Fitting a nanobody to a charged helix-turn-helix surface

A protein surface rich in charged and polar side chains is already well served by water. A binder has to replace the hydrogen bonds it displaces, put suitable charges opposite those it covers, and make use of whatever nonpolar surface lies between them. That is the problem posed by this mostly helical site on a Cro/C1-type helix-turn-helix (HTH) domain-containing protein from Desulfonema limicola.

The target sequence is: MVKFNLKKLISEQEFKEKRRISVREISEITGISKTTLSLIANSKGDYKTNSENIEKLCQYFNCTPNDLMTIVPDPPDGGEQREGEKVK

The starting binder is a 120-residue nanobody: EVQLAESGGGLVEPGGSLRLSCAASGRTSGINILGWGRQAPGKQRELVATINRGGTPLYVDSVKGRFTISRDNAKNTVYLQMNSLKPEDTAVYYCNAKYYDSYGERGASWGQGTQVTVSS

Predicted complex (target, then binder):
Amino acid sequence: MVKFNLKKLISEQEFKEKRRISVREISEITGISKTTLSLIANSKGDYKTNSENIEKLCQYFNCTPNDLMTIVPDPPDGGEQREGEKVK
Amino acid sequence: EVQLAESGGGLVEPGGSLRLSCAASGRTSGINILGWGRQAPGKQRELVATINRGGTPLYVDSVKGRFTISRDNAKNTVYLQMNSLKPEDTAVYYCNAKYYDSYGERGASWGQGTQVTVSS
Repeated sequence: MVKFNLKKLISEQEFKEKRRISVREISEITGISKTTLSLIANSKGDYKTNSENIEKLCQYFNCTPNDLMTIVPDPPDGGEQREGEKVK
Repeated sequence: EVQLAESGGGLVEPGGSLRLSCAASGRTSGINILGWGRQAPGKQRELVATINRGGTPLYVDSVKGRFTISRDNAKNTVYLQMNSLKPEDTAVYYCNAKYYDSYGERGASWGQGTQVTVSS
């Protein structure tokens, strides 16, 4: 699964630039809707986005895809195993 | 370390034009993104345009079609051509640089600003 580090990048950029950075600024500069930015920011690895949005965010933050994205382990196949569940 | 020096601000009538320039100095080899922000009276500083090393610009909606950002990598200079200026464009304009420092860490710098006033 892919986790996005958007909240971390915003906080780091605010510190570096000594200013507040609004989602509106990011949306207007990148052309990515505020709704899409919220989904990316709050995703726990279940949101999918396209390579164009990744490129625009990396340009905005001056970062690499590796800074924006973290690969996290998928859940075990069939989800978490509990008593009485069938999972291979 | 990156230092930025803006010039080209002034007083202009609505519909007029100005061209801002910003020269970067210091460790300029690490500069990747150049840009312009502005701070209007009573508002927070916000980016309005950026341009990457390859010359790809990004703009906020309020300036699209009126402002053009460009850069000269050999001179480490970024420009903002502002056309069809409106009273709402009145602000202090700041040059911005995003760079990688000598340790490979991301950094950012702002200039001291240049005043643009659009008034009839």

Every structure and binding outcome here is a computed prediction, and nothing has been measured. Numbering runs sequentially along each chain and follows no antibody scheme.

The starting nanobody meets the target with both its framework and its variable loops, the CDRs. In the framework, Glu46 forms a salt bridge with target Arg24, while Leu47 and Val60 rest against target helices. In CDR3, Lys98 and Arg106 pair with target Glu17 and Glu12. Each variant is built from, and compared with, the best design so far, called the current lead.

Predicted affinity for the target after R106K is greatly reduced. Arg106 in CDR3 forms its salt bridge with target Glu12 and lies against Cys63, despite the nearby positive charge of target Lys16. Lysine keeps the charge but only grazes this region, and the salt bridge disappears. The site seems to need more than a positive charge, perhaps the reach and flat hydrogen-bonding head of arginine.

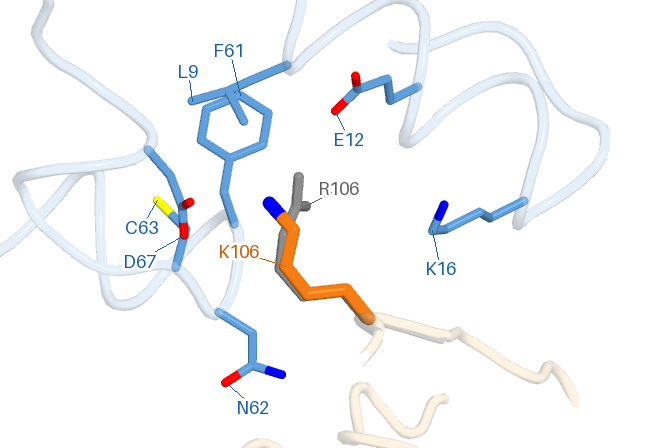
R106K near target Glu12, Lys16 and Cys63, with the old side chain gray, the new one orange and target residues blue. Here and below, any dashes link polar atoms that lie close in one sampled model; only those that persist from model to model count as bonds in the text.

Following P57I+G107D, the complex shows severely impaired binding in the prediction. Pro57 in CDR2 has no steady target contact, and Gly107 in CDR3 just brushes target Lys16. The variant cannot be placed reliably on the target, so its contacts are unknown. Both edits change which backbone shapes are comfortable, and either might disturb a loop.

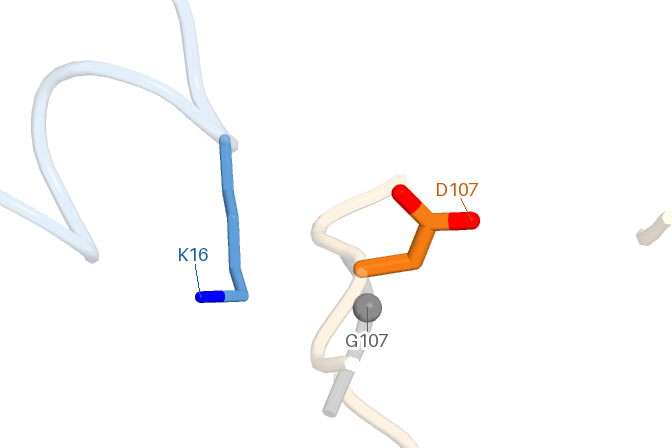
G107D beside target Lys16, with the variant laid onto the earlier design's pose.

With T50Y, the modelled affinity of the binder falls sharply. Thr50 in CDR2 makes only glancing contact with target Ile29, and the tyrosine version finds no convincing binding position. A large aromatic ring may simply not fit where the small threonine sits.

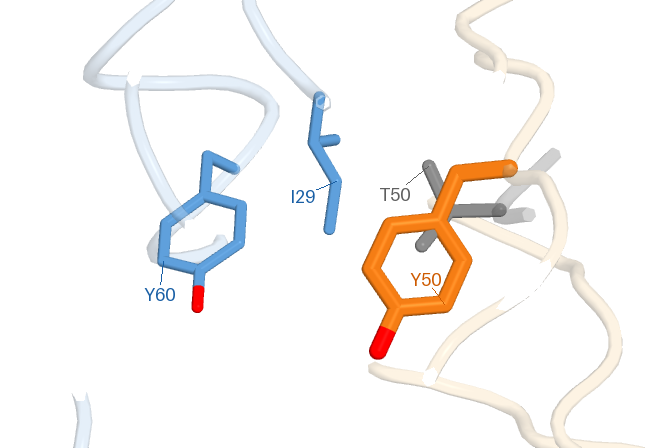
T50Y with target Ile29 and Tyr60.

Expected affinity after I33Q is about the same, and the edit is not kept. Ile33 in CDR1 rests against target Asn62. Glutamine preserves that contact and also reaches target Gln59, while binder Leu47 gains contact with target Ile29. A polar side chain appears acceptable beside these amides, but the added contacts bring no clear benefit.

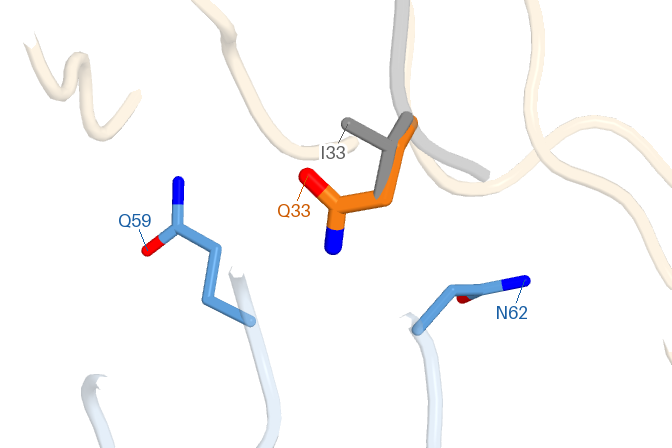
I33Q with target Gln59 and Asn62.

Following R106K+G107R, predicted binding is heavily impaired. The CDR3 arginine effectively moves one place along the chain, away from the position that pairs with target Glu12, and no dependable pose emerges. R106K is already damaging alone, and an arginine next door does not rescue it.

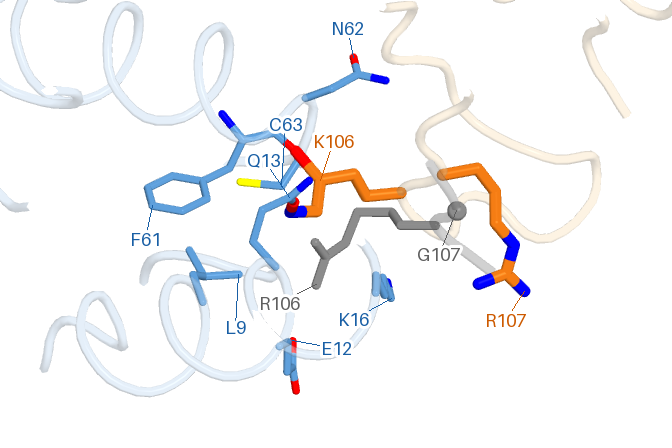
R106K+G107R with target Glu12, Gln13, Lys16 and Cys63.

With Y99R+Y100E, computed affinity falls steeply. In the current lead, Tyr99 of CDR3 lightly touches target Asn62, and Tyr100 hydrogen-bonds to that residue's backbone. Replacing both rings with charged side chains leaves the docking uncertain. The loop may lose internal support, though the two edits cannot be judged separately.

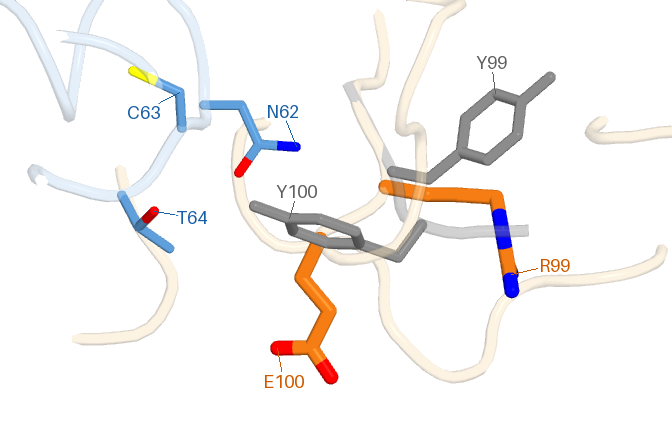
Y99R+Y100E laid onto the earlier design's pose, near target Asn62, Cys63 and Thr64.

Predicted affinity after P57I+L58M is improved, and this variant becomes the current lead. In CDR2, Leu58 only skims target Ile29 and Gln59, whereas Met58 settles against both and against target Tyr60. Ile57 adds a faint touch on target Gln59. Methionine's longer, flexible chain plausibly follows this partly nonpolar patch better than branched leucine, although the gain belongs to the pair. P57I being acceptable here also casts suspicion on G107D, its earlier partner.

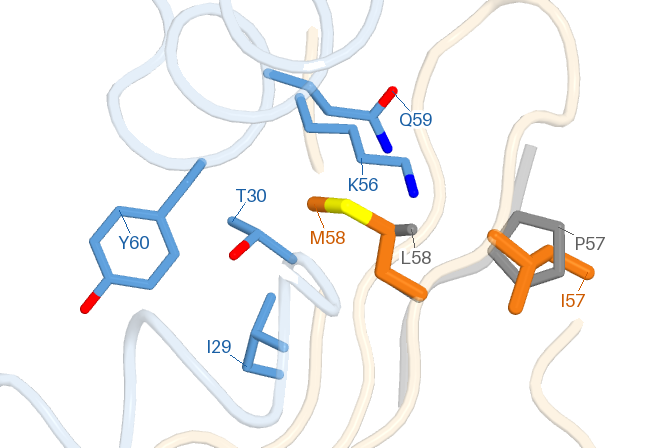
P57I+L58M with target Ile29, Thr30, Lys56, Gln59 and Tyr60.

Following Y100L+R106Y, the modelled complex shows greatly impaired binding. In the current lead, Arg106 supplements its salt bridge with hydrogen bonds to target Gln13 and the backbone of Phe61. Tyrosine cannot supply the charge, and a leucine side chain cannot make Tyr100's hydrogen bond. The variant has no trustworthy pose, and given R106K, losing the arginine could be explanation enough.

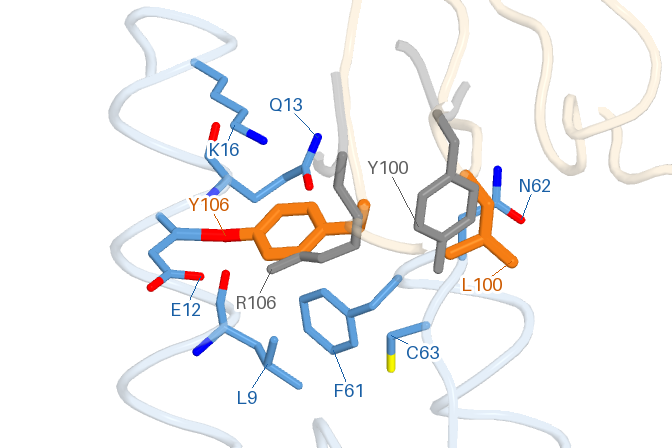
Y100L+R106Y with target Glu12, Gln13, Phe61 and Asn62.

With E105G, expected affinity falls. Neither glutamate nor glycine at this CDR3 position holds a steady contact with the target. Binder Tyr100 even gains packing against target Asn62, and Arg106 gains a backbone hydrogen bond to target Lys16, so the contacts do not explain the loss. Extra loop flexibility from glycine is one possibility.

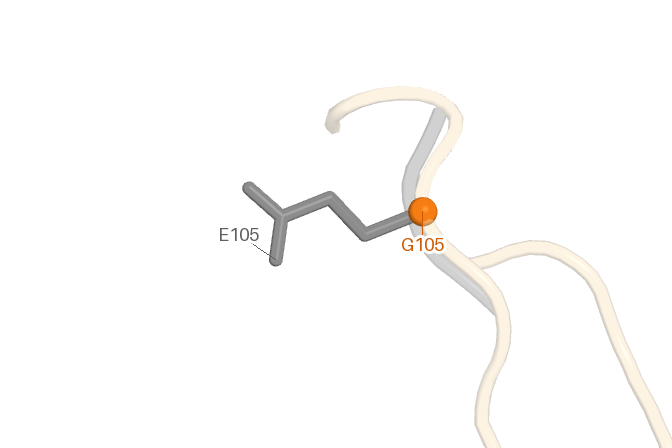
E105G, with no target residue close enough to be drawn.

Computed affinity after N52Q+I57L is much reduced. Asn52 in CDR2 lies against target Gln59 and hydrogen-bonds to it, while Ile57 hardly reaches it. The variant cannot be docked with confidence. Glutamine carries the same amide one carbon farther out, which might spoil a close fit, but the change at 57 could also contribute.

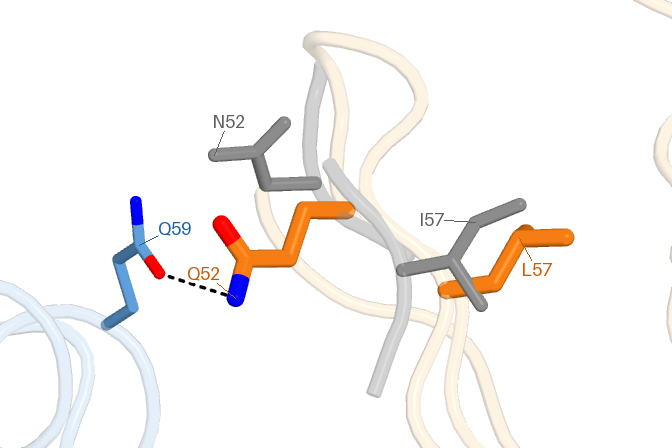
N52Q+I57L with target Gln59.

Following I57E, predicted binding is essentially unchanged, and the current lead keeps Ile57. Glutamate gives up the faint contact with target Gln59 and finds no steady partner, while binder Tyr100 and Arg106 gain the same contacts seen with E105G. Tolerance of so different a side chain suggests that Met58 supplies most of the earlier CDR2 gain.

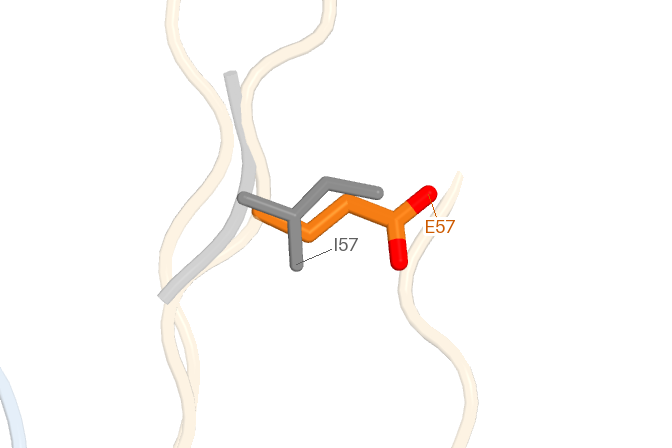
I57E, with no target residue near enough to appear.

With N96R, modelled affinity drops a long way. Asn96, at the base of CDR3, is only just in contact with target Glu17. Arginine might look like a natural partner for that acid, but no reliable complex results. Binder Lys98 already pairs with it and target Arg19 is nearby, so another bulky cation may bring crowding and repulsion.

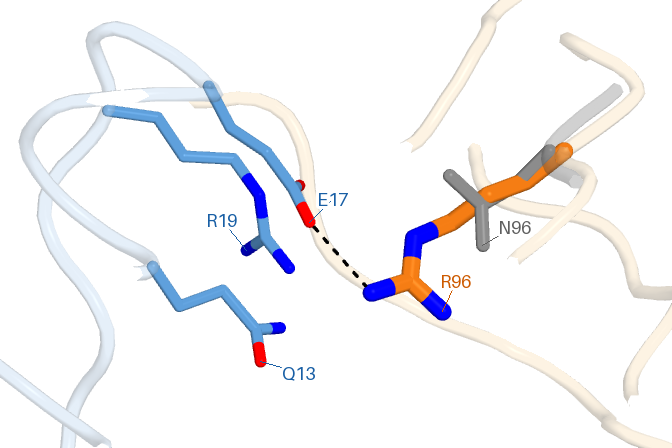
N96R with target Gln13, Glu17 and Arg19.

Expected affinity after K98Y+Y100I is sharply reduced. These CDR3 edits remove the lysine that pairs with target Glu17 and the tyrosine that hydrogen-bonds to the backbone of target Asn62. The resulting pose is uncertain. Leaving the acid without its countercharge is a plausible cost, though K98Y is not tested alone.

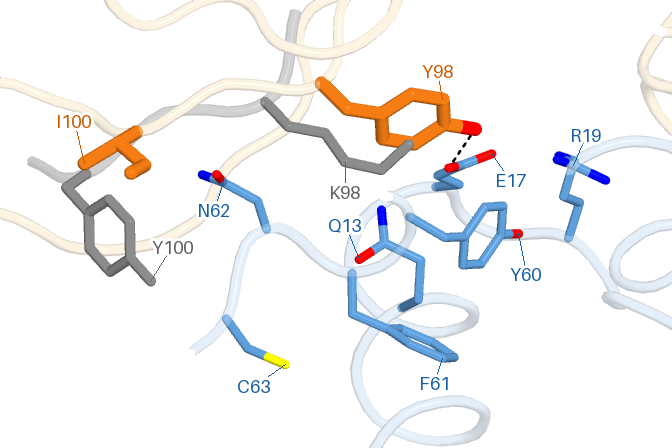
K98Y+Y100I with target Glu17, Arg19 and Asn62.

Following T50W+Y59F, the complex is predicted to bind far more weakly. Both CDR2 positions touch the target only lightly, Thr50 at Ile29 and Gln59, and Tyr59 at Glu28 and Ile29. The variant has no credible placement. The echo of T50Y suggests too little room for a ring at 50, although the loss of the Tyr59 hydroxyl is mixed in.

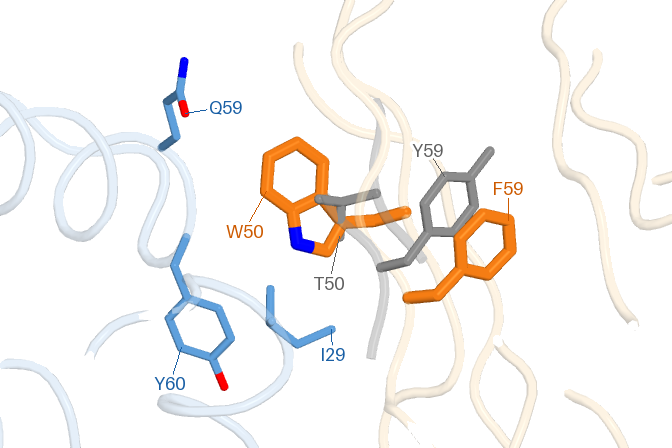
T50W+Y59F with target Ile29, Gln59 and Tyr60.

With Y59Q, predicted affinity rises, and the edit joins P57I+L58M in the current lead. The binder's new glutamine, like the tyrosine before it, merely brushes target Glu28 and Ile29. The visible change is next door, where binder Met58 now also rests against target Thr30. The smaller side chain may help indirectly by letting this part of CDR2 sit more snugly.

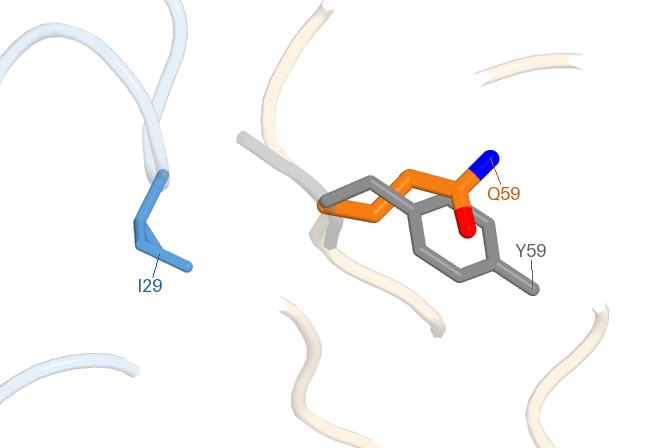
Y59Q with target Ile29.

Modelled affinity after N52K+Y99L is greatly reduced. Lys52 still lies against target Gln59 but lacks asparagine's hydrogen bond to it. Leu99 grazes target Asn62 much as tyrosine does, and elsewhere binder Arg106 loses its hydrogen bond to target Gln13. The lost polar contacts may account for the decline, but neither edit can be singled out.

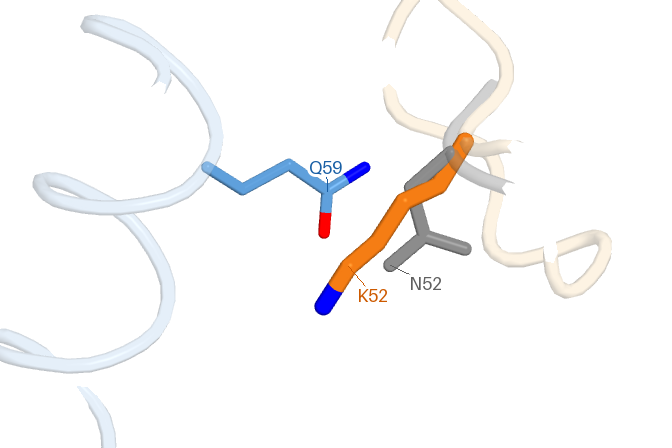
N52K with target Gln59.

Following Y100M, computed binding is roughly unchanged, so Tyr100 stays. Methionine loses the hydrogen bond to the backbone of target Asn62 and most of the packing there, and binder Thr56 loses its packing against target Gln59. In possible compensation, binder Asn32 packs against target Asn62 and the backbone of Tyr99 hydrogen-bonds to it. Tyr100's hydrogen bond thus looks dispensable, a reason not to blame its loss for the earlier paired results.

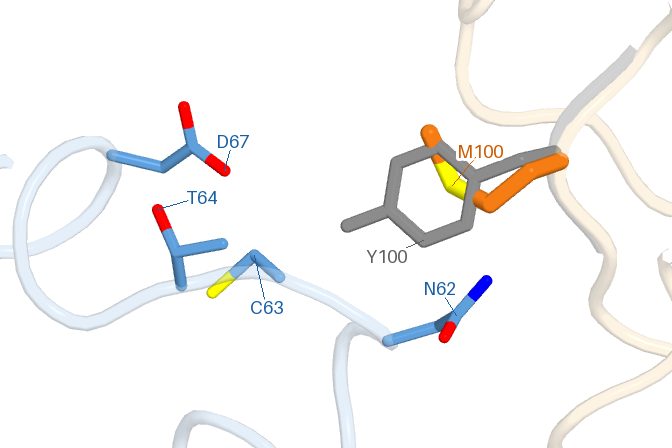
Y100M with target Asn62, Cys63, Thr64 and Asp67.

With I33L+R106N, expected affinity falls heavily. Leu33 contacts target Gln59 and Asn62, as the tolerated glutamine does. Asn106 makes backbone-mediated hydrogen bonds with target Lys16 and Asn62 but loses arginine's links to Glu12, Gln13, Phe61 and Cys63. Binder Met58 also slips off target Thr30. The short, neutral residue at 106 is the likelier cause, in keeping with the other replacements there.

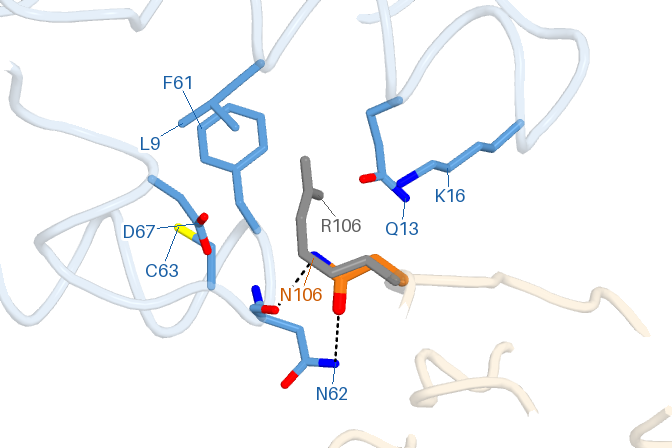
R106N with target Gln13, Lys16, Phe61, Asn62 and Cys63.

The best design overall carries P57I+L58M+Y59Q. It is predicted to bind far better than the starting nanobody, and its interface is modelled with confidence.

Its sequence is: EVQLAESGGGLVEPGGSLRLSCAASGRTSGINILGWGRQAPGKQRELVATINRGGTIMQVDSVKGRFTISRDNAKNTVYLQMNSLKPEDTAVYYCNAKYYDSYGERGASWGQGTQVTVSS

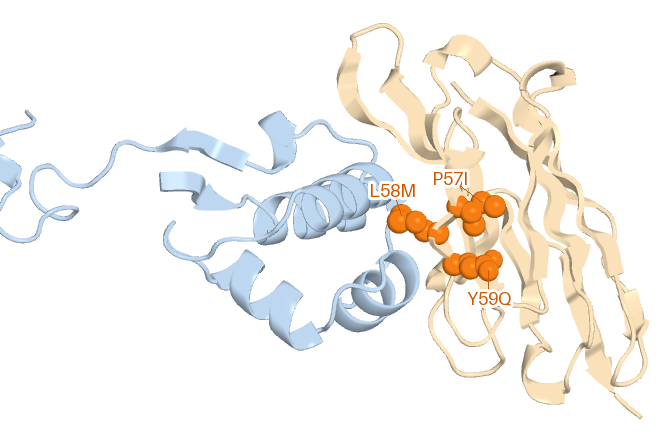
The whole final complex, with the target pale blue, the binder pale orange and the side chains changed by P57I+L58M+Y59Q as orange spheres.

The predictions favor a binder that combines well-placed charges with close nonpolar packing. The clearest preference is for arginine at binder position 106, reaching target Glu12, Gln13 and the backbone of Phe61, where even lysine is a poor substitute. Binder Lys98 supplies a positive partner for target Glu17, and Asn52 offers a short amide to target Gln59, though the evidence for both comes from paired edits.

For packing, the favored design puts a flexible methionine at 58 across target Ile29, Thr30, Lys56, Gln59 and Tyr60, with glutamine preferred to tyrosine at binder position 59. Framework residues Arg45, Glu46, Leu47, Val60 and Trp110 provide much of the remaining interface, but no variant tests them. There is some freedom at binder positions 33, 57 and 100, which accept glutamine, glutamate and methionine respectively.

The predictions argue against replacing Arg106, placing a large ring at 50, adding arginine at 96 or putting glycine at 105. The original residues at those last three positions make little or no contact with the target, so a sparse set of contacts does not mean that a position is free to change.